# Reading substitutions in a minibinder against an invasion-associated locus B protein

The target is an invasion-associated locus B family protein from Hyphomicrobiales, possibly a single domain of it. The binder is a three-helix protein of 71 residues.

Target sequence: MSHIDRYIIAFFVFLFVMSTAYADNHDNKPSWDKICETKDVNTICQISFGQNMDYGDQTVWYSRVGVVELNGEQKKLFIHAPLGVKIQSGVLYQIDDNQTNSMPYNACYNVQGCQGLLEIDDTVIQQLKDGNVIKMRFISVNGKAIDASVSLMGFTKAYNK

Starting binder: SSAEEMLKAYFKMVQKIAREMIPIFEKAGDPSLDDAIERAKELLEAAENGDAEQTDRHSQKVRLRIMLVML

Predicted complex (target, then binder):
């Protein structure tokens, strides 16, 4: 691994923390949003929804779910889990009543939490466009389920921006 | 309030990370990082201004810029 690759990985880790620390403040409502960046002939876009969640005991958790696309073709679903999840369990997700799927975590950091990343195809994109809700289940380190739901209202509008 | 204190801590953490990262990337002297450096400077300004929405958006943009460099 080159010297520059180590800097990029370390910085990516730190920026991941910043993104998950605060998605919204009191004055902003969470919504699906698209952000794109272009370099030369390559464009990468992220369509995502960040939220703070109440985990039953007044604990506020942050999570983000979304799609990353390279040049509109290489599509990946990502889920940033709240802190305190059991890494070996991964994250389960289900769009409406479609098949429940498992996504492994690909990166975890002590204070930032874990992220799953899964290659998807246009079938899953269409499920997100036609769907009403994406449900996620995380397993906490003590073995309890943490359930989250995100409305897909606004996904298609953000995706086609 | 605790929400106000959390927000202040968030802006301080973002500023600390951006201030540490920018000189590291500049020292590398790699032109492929120029856009990531520019986005990181925008991120630092947004956090210094206490703009939570722009701080979050610029954080995501820096992440995407780094992903583009890794292609």
């Amino acid at each position: 691994m080159s010297h520059i690759d180590r800097y990029i990985i370390a910085f990516f880790v730190f920026l991941f923390v910043m993104s998950t620390a605060y998605a919204d403040n009191h004055d902003n409502k969470p919504s699906w949003d698209k952000i794109c960046e272009t370099k030369d002939v390559n464009t990468i876009c992220q369509i995502s929804f960040g939220q703070n969640m109440d985990y039953g005991d007044q604990t506020v958790w942050y999570s983000r779910v979304g799609v990353v696309e390279l040049n509109g073709e290489q599509k990946k679903l990502f889920i940033h889990a709240p802190l305190g999840v059991k890494i070996q369990s991964g994250v389960l997700y289900q769009i409406d009543d479609n098949q429940t799927n498992s996504m492994p975590y690909n990166a975890c950091y002590n204070v930032q939490g874990c992220q799953g990343l899964l290659e998807i195809d246009d079938t899953v994109i269409q499920q997100l466009k036609d769907g009403n809700v994406i449900k996620m289940r995380f397993i906490s380190v003590n073995g309890k389920a943490i359930d989250a739901s995100v409305s897909l209202m606004g996904f298609t509008k953000a995706y086609n921006k | 309030s605790s929400a106000e204190e959390m927000l202040k801590a968030y802006f301080k953490m973002v500023q600390k990370i951006a201030r540490e990262m920018i000189p590291i990337f500049e020292k590398a002297g790699d032109p492929s990082l120029d856009d990531a450096i520019e986005r990181a400077k925008e991120l630092l300004e947004a956090a210094e201004n206490g703009d939570a929405e722009q701080t979050d958006r610029h954080s995501q943009k820096v992440r995407l810029r780094i992903m583009l460099v890794m292609l």

The target's site has two parts: a largely hydrophobic, partly helical stretch near the N terminus, and a strand surface where I35 and I44 lie among D33, E37, Q46 and R64. Binder helix 1 starts against the first part, while helix 3 spans both.

All structures here are computed, as is every verdict on whether binding rises, falls or holds. Each design is built on the best so far, the incumbent, and compared with it. Substitutions are always in the binder.

## 1. E53->I

E53, in helix 3, only grazes target N28. With isoleucine here, the design underperforms in silico and has no reliable pose. So faint a contact explains little, though trading a charge for a β-branched hydrophobe may cost the helix stability.

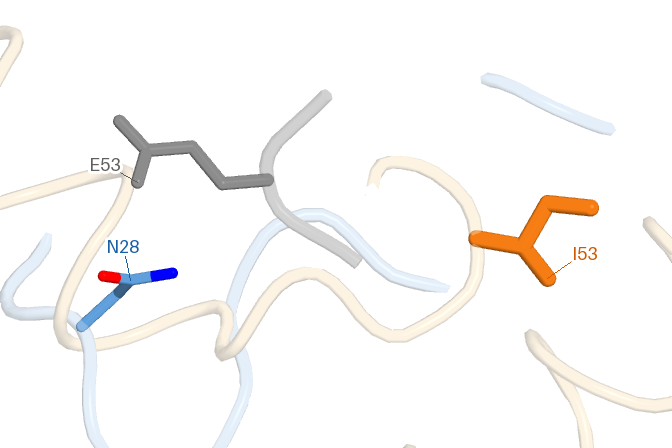
E53->I near target N28, overlaid on the incumbent's pose, with the old side chain gray, the new one orange and target residues blue. These views use one predicted model apiece and draw its polar contacts as dashes; the text goes by what most predictions agree on, which may be fewer bonds.

## 2. A3->S + F25->T + A52->R

In helix 1, A3 has no lasting target contact and F25 rests on target Y7 and F11. A52, in helix 3, meets target Y22 and N25. The design ranks worse, and its placement is uncertain. Threonine may give up aromatic packing, or arginine may crowd a spot suited to alanine.

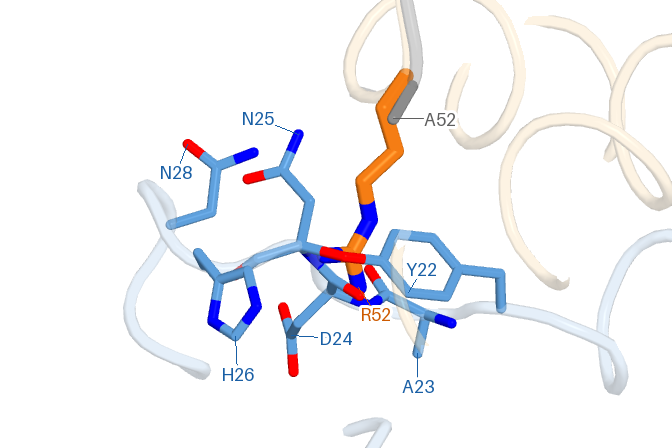
A52->R overlaid on the incumbent's pose, near target Y22, D24 and N25.

## 3. M70->Q

M70, at the end of helix 3, lies against target I8. The ranking is about the same, and the starting design stays. Methionine may matter little here, but without a dependable pose we cannot tell what glutamine does.

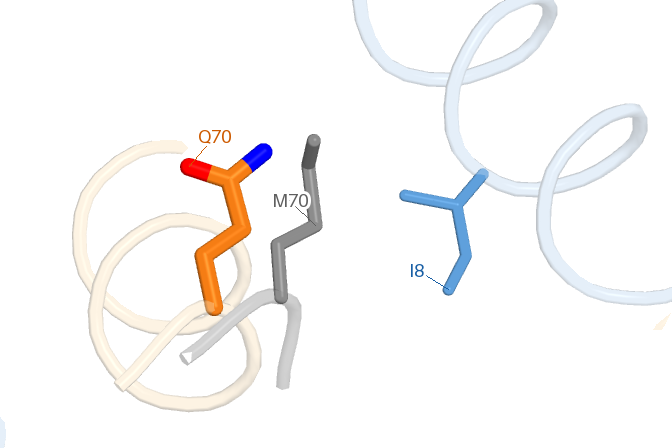
M70->Q overlaid on the incumbent's pose, beside target I8.

## 4. M6->R + S59->A + L71->Q

M6 in helix 1 makes no steady contact, S59 in helix 3 brushes target M18 and S19, and the terminal L71 sits on target N42 and L70. This design outperforms the start in silico and becomes the incumbent.

R6 packs against target A21 and forms a salt bridge with target D24. A59 has no stable partner, Q71 retains only target L70, and binder Y10 picks up target S19. The new charge pair and alanine's preference for helices could both help, but their effects are not separated.

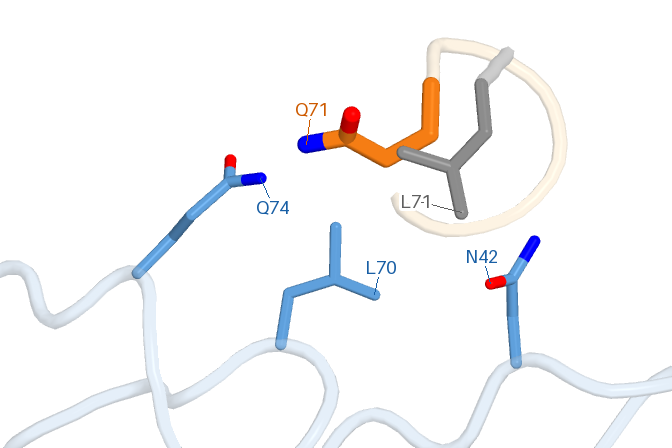
L71->Q with target N42, L70 and Q74.

## 5. Q60->R

Q60, in helix 3, lies on target I35 and hydrogen-bonds to target Q46. Arginine ranks far worse, leaving no trustworthy pose. This lone substitution marks the position as sensitive. Perhaps the long, broad-tipped side chain fits poorly where glutamine's compact amide meets the strand.

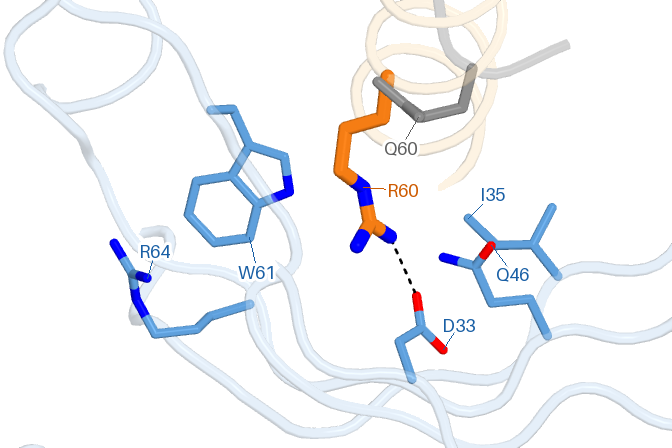
Q60->R among target D33, I35, Q46 and R64.

## 6. R6->H + M21->V + R39->Y

R6 touches target A21 and pairs with target D24, while R39 in helix 2 pairs with target E37. M21 in helix 1 now has no consistent contact. Together the substitutions underperform in silico, and the binder is not placed with confidence. Removing arginines that face acidic residues is a plausible cost, although valine could also disturb helix 1.

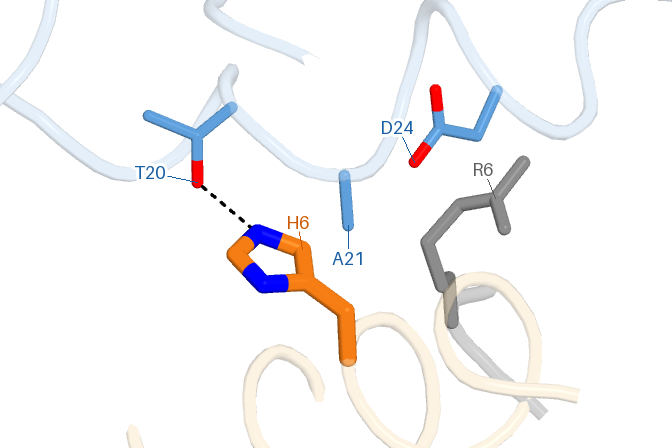
R6->H near target T20, A21 and D24.

## 7. L7->Q + F25->M + L64->M

L7 in helix 1 touches target N25, and F25 has no steady partner in this incumbent. L64, in helix 3, nestles among target I35, C36, E37, I44 and Q46. The result ranks worse, with an unresolved pose. Flexible methionine may fill that niche less neatly than leucine, but either helix 1 substitution could share the blame.

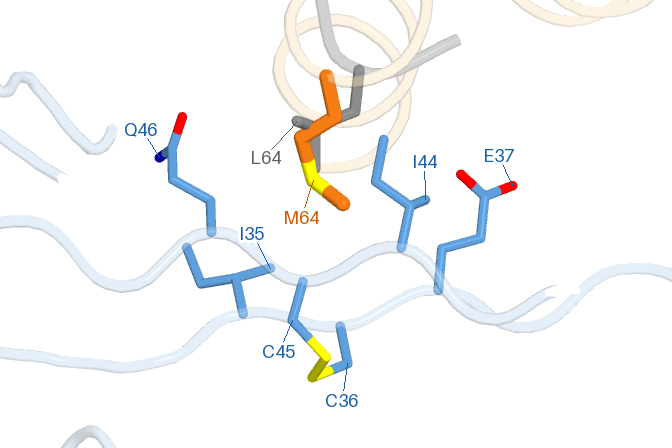
L64->M among target I35, E37, I44 and Q46.

## 8. R63->Q + I66->L

Both positions are in helix 3, where R63 hydrogen-bonds to target Q46 and I66 leans on target F11. The pair ranks better and is carried forward.

Q63 now lies against target F12 and F16, and L66 against target I8 and F12. A neutral side chain and a helix-friendly leucine probably suit this hydrophobic stretch, though neither can be credited alone.

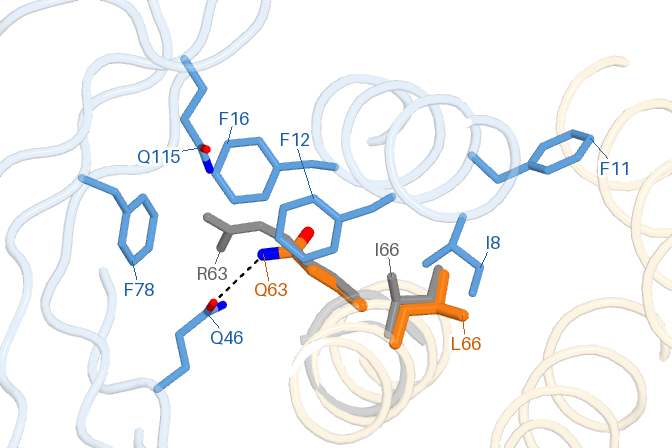
R63->Q + I66->L with target I8, F11, F12, F16 and Q46.

## 9. D56->N + Q60->K + Q71->W

D56 in helix 3 forms a salt bridge with target R64. Q60 contacts target I35, Q46 and R64, and Q71 touches target L70. The design ranks level with the incumbent, which stays.

The pose shifts. N56 loses the bridge, K60 pairs with target D33 as binder R57 lets go of it, and W71 spreads over target I44, V68, L70, Q74 and K76. Gains and losses may cancel. A positive charge at 60 can thus be accommodated, at least in this company and pose.

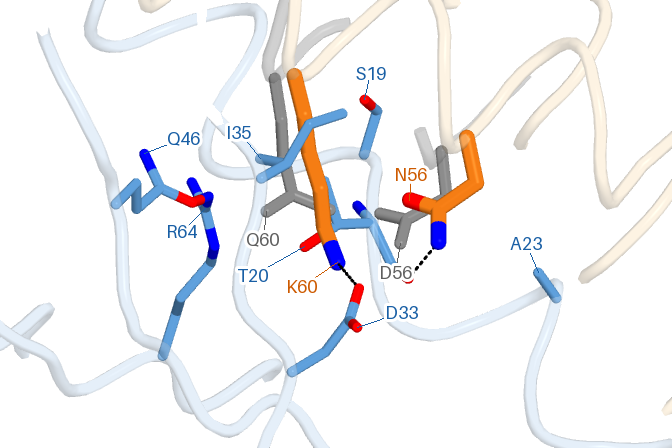
Q60->K and D56->N near target T20, D33, I35, Q46 and R64.

## 10. V62->T + M67->K

In helix 3, V62 touches target L15, and M67 covers target F12, I44 and V68. The design underperforms in silico. T62 has no steady contact, and K67 keeps only target I44. The likely lesson is that polar groups are poor replacements against these nonpolar surfaces.

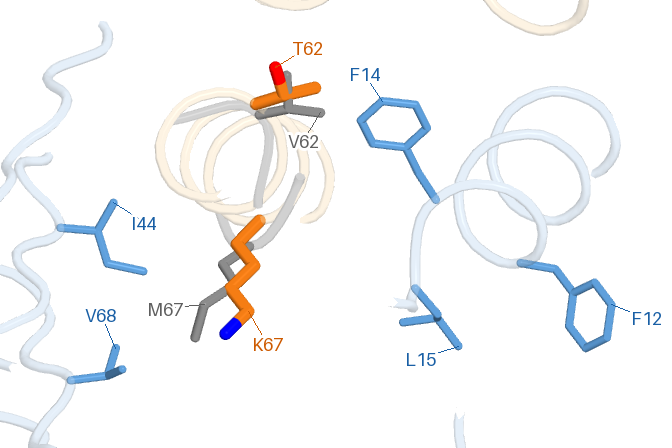
M67->K and V62->T with target F12, L15, I44 and V68.

## 11. D56->W + R57->M + L64->M

D56 pairs with target R64, and R57 pairs with target D33 while resting on target I35. L64 occupies its niche on the strands. This combination ranks far worse, and no convincing pose emerges. Neither salt bridge is chemically possible any longer, which may compound any cost of methionine at 64.

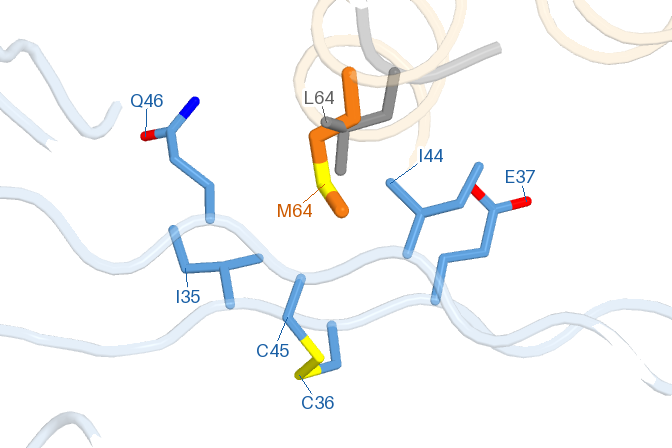
L64->M beside target I35, C36, E37, I44 and Q46.

## 12. L64->W + L66->T

L64 sits between target I35 and I44, while L66 contacts target I8 and F12. The design underperforms by a wide margin in silico, with no reliable placement. Tryptophan may be too large for the niche, and threonine offers less hydrophobic surface than leucine. Both parts of the site could suffer at once.

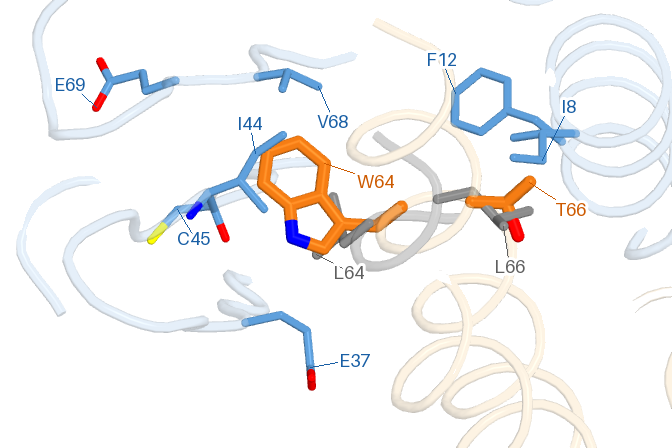
L64->W + L66->T overlaid on the incumbent's pose, with target I8, F12, E37 and I44.

## 13. L33->Q + L68->Q

L33 in helix 2 has no persistent target contact here. L68 in helix 3 lies across target E37, N42 and I44. The ranking is far worse and the pose uncertain. Glutamine at 68 may weaken packing on the strands, while glutamine at 33 might loosen the binder's own fold.

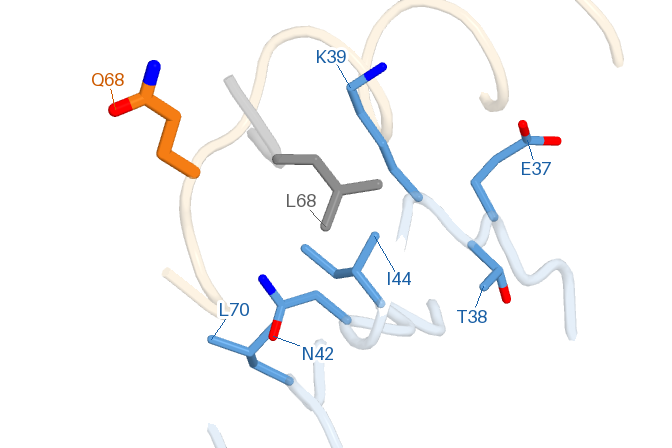
L68->Q overlaid on the incumbent's pose, near target E37, N42 and I44.

## 14. V14->T

V14, in helix 1, makes no regular contact with the target. Threonine outperforms it in silico, giving a new incumbent.

T14 has no steady contact either, but the pose shifts. Binder I17 gains target L15, binder M21 gains target F12 and F16, and binder Q60 leaves target R64. The benefit seems indirect, and the contacts do not explain how the hydroxyl brings it about.

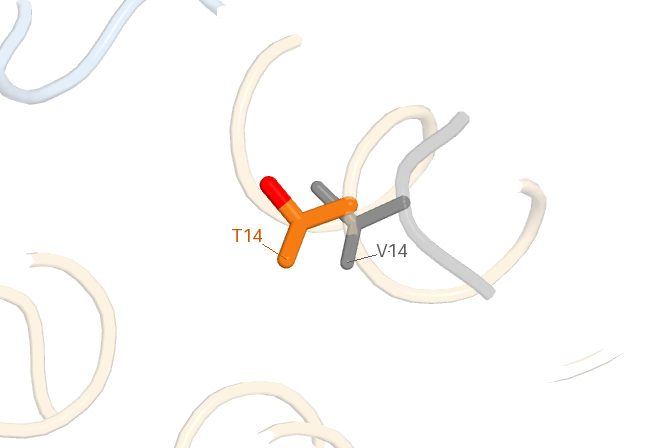
V14->T, with no target residue close enough to be drawn.

## 15. A59->G + L64->I

A59 skims target F16, and L64 remains seated on target I35, C36, E37, I44 and Q46. The design ranks far worse and lacks a credible pose. Glycine tends to destabilize helices, and isoleucine branches closer to the backbone than leucine, so either could unsettle helix 3.

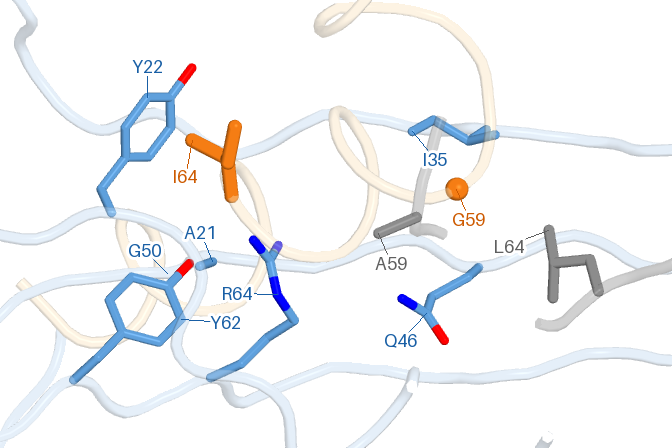
L64->I and A59->G overlaid on the incumbent's pose, with target Y22, I35, Q46 and R64.

## 16. F25->I + Q60->M

F25 now packs against target I4, I9 and F12. Q60 rests on target I35 and hydrogen-bonds to target Q46. In silico, the design underperforms heavily.

I25 scarcely reaches target I4, and the contacts of helix 1 rearrange. M60 touches target I35 and R64 but loses the hydrogen bond. The missing ring and the missing amide are both plausible causes.

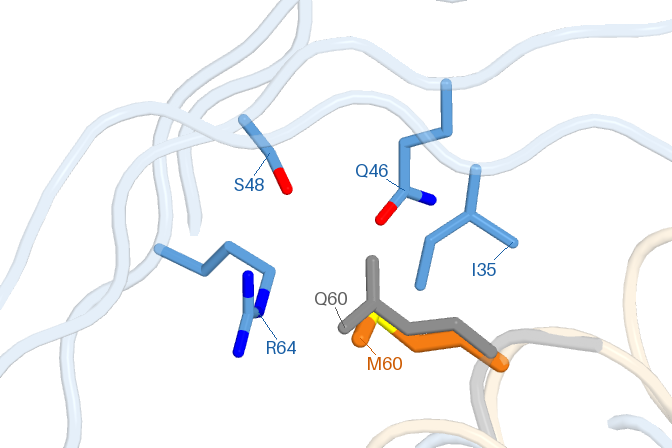
Q60->M with target I35, Q46, S48 and R64.

## 17. R65->Q

R65, in helix 3, packs and forms a salt bridge with target E37, and hydrogen-bonds to the backbone of target T38. Glutamine ranks far better and joins the incumbent.

Q65 keeps the backbone bond and packing, and now hydrogen-bonds to target E37. Binder R39 gains packing on that glutamate, and binder L68 and V69 reach target K39. A shorter, neutral side chain probably lets the helix settle beside this lysine, while binder R39 still supplies a countercharge for target E37.

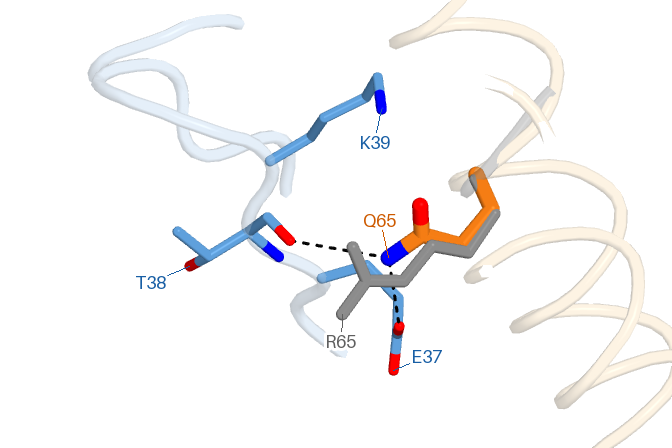
R65->Q beside target E37, T38 and K39.

## 18. Y10->L + F25->Y

In helix 1, Y10 touches target S19, and F25 contacts target I4 and F12. The design ranks worse.

The pose moves, putting L10 on target V111 and Y25 on target Y7 and F11. Binder D35 gains a salt bridge to target K39, but binder L43 and L66 lose target F16 and I9, respectively. That lost hydrophobic packing may outweigh the gains.

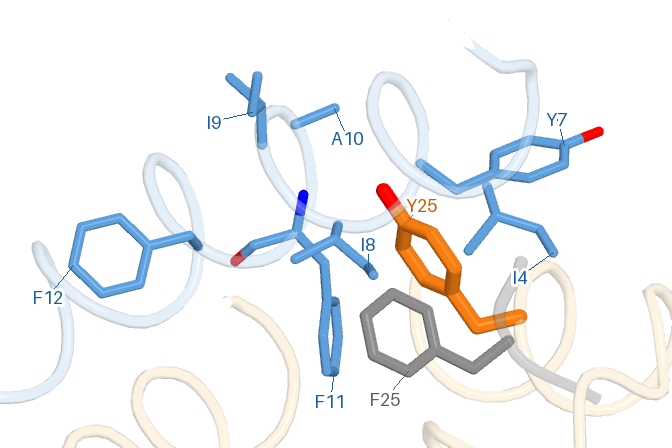
F25->Y with target I4, Y7, F11 and F12.

## 19. Q60->D + Q63->W

Q60 contacts target I35 and R64 and hydrogen-bonds to target Q46. Q63 lightly touches target V13, F16, V17 and Q46. This design underperforms in silico.

D60 keeps the hydrogen bond and pairs with target R64, but binder D56 loses its own bridge to that arginine. W63 packs on target V13 and V17, while binder L66 loses target I9. The new contacts appear to displace existing ones.

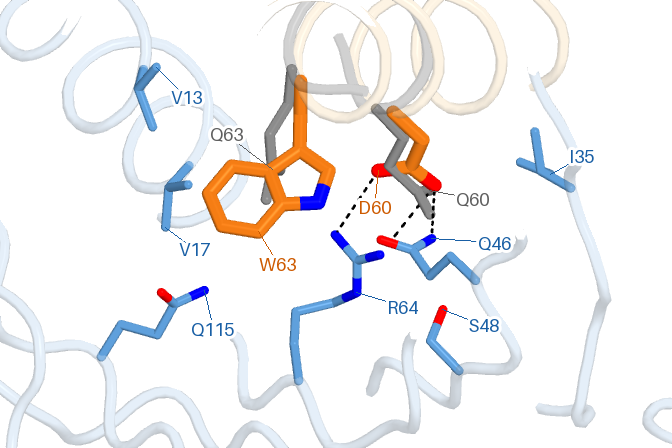
Q63->W and Q60->D with target V13, V17, I35, Q46 and R64.

## What the target wants from a binder

Design 17 is the best overall, ranking far better than the start, with a confidently predicted interface. It carries M6->R + V14->T + S59->A + R63->Q + R65->Q + I66->L + L71->Q.

Its sequence: SSAEERLKAYFKMTQKIAREMIPIFEKAGDPSLDDAIERAKELLEAAENGDAEQTDRHAQKVQLQLMLVMQ

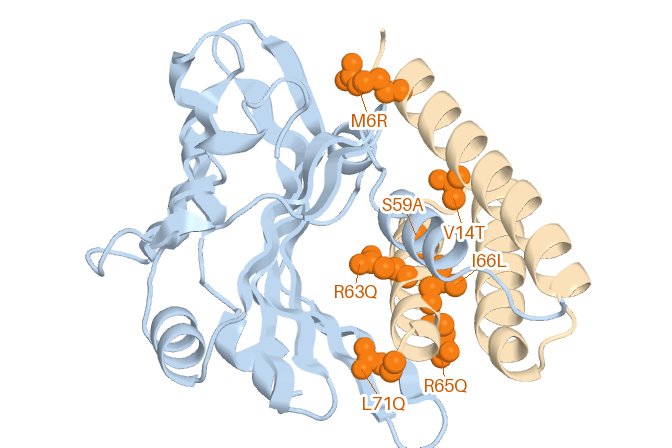
The whole final complex, with the target pale blue, the binder pale orange and side chains that differ from the start as orange spheres.

On the target's strands, the predictions favor leucine at binder positions 64 and 68, packed around target E37 and I44. Every design replacing either ranks worse, though always with other substitutions present. Around them belong binder Q60 facing target Q46, and binder R39, D56 and R57 paired with target E37, R64 and D33, respectively. The clearest single gain comes from neutral glutamine at 65, hydrogen-bonded to target E37 and the T38 backbone.

Against the target's N-terminal stretch, especially F12 and F16, the predictions favor hydrophobic side chains: binder I17, M21, F25, V62 and L66, with M67 linking target V13 and I44. These contacts vary between poses, so their details are less certain. Threonine at binder position 14 helps without a steady contact of its own.

The predictions argue against arginine at 60 and isoleucine at 53. Less directly, they disfavor polar replacements for the hydrophobic residues of helix 3 at 62 and 66 to 68, glycine within that helix, and new salt bridges that merely take a partner from an existing one.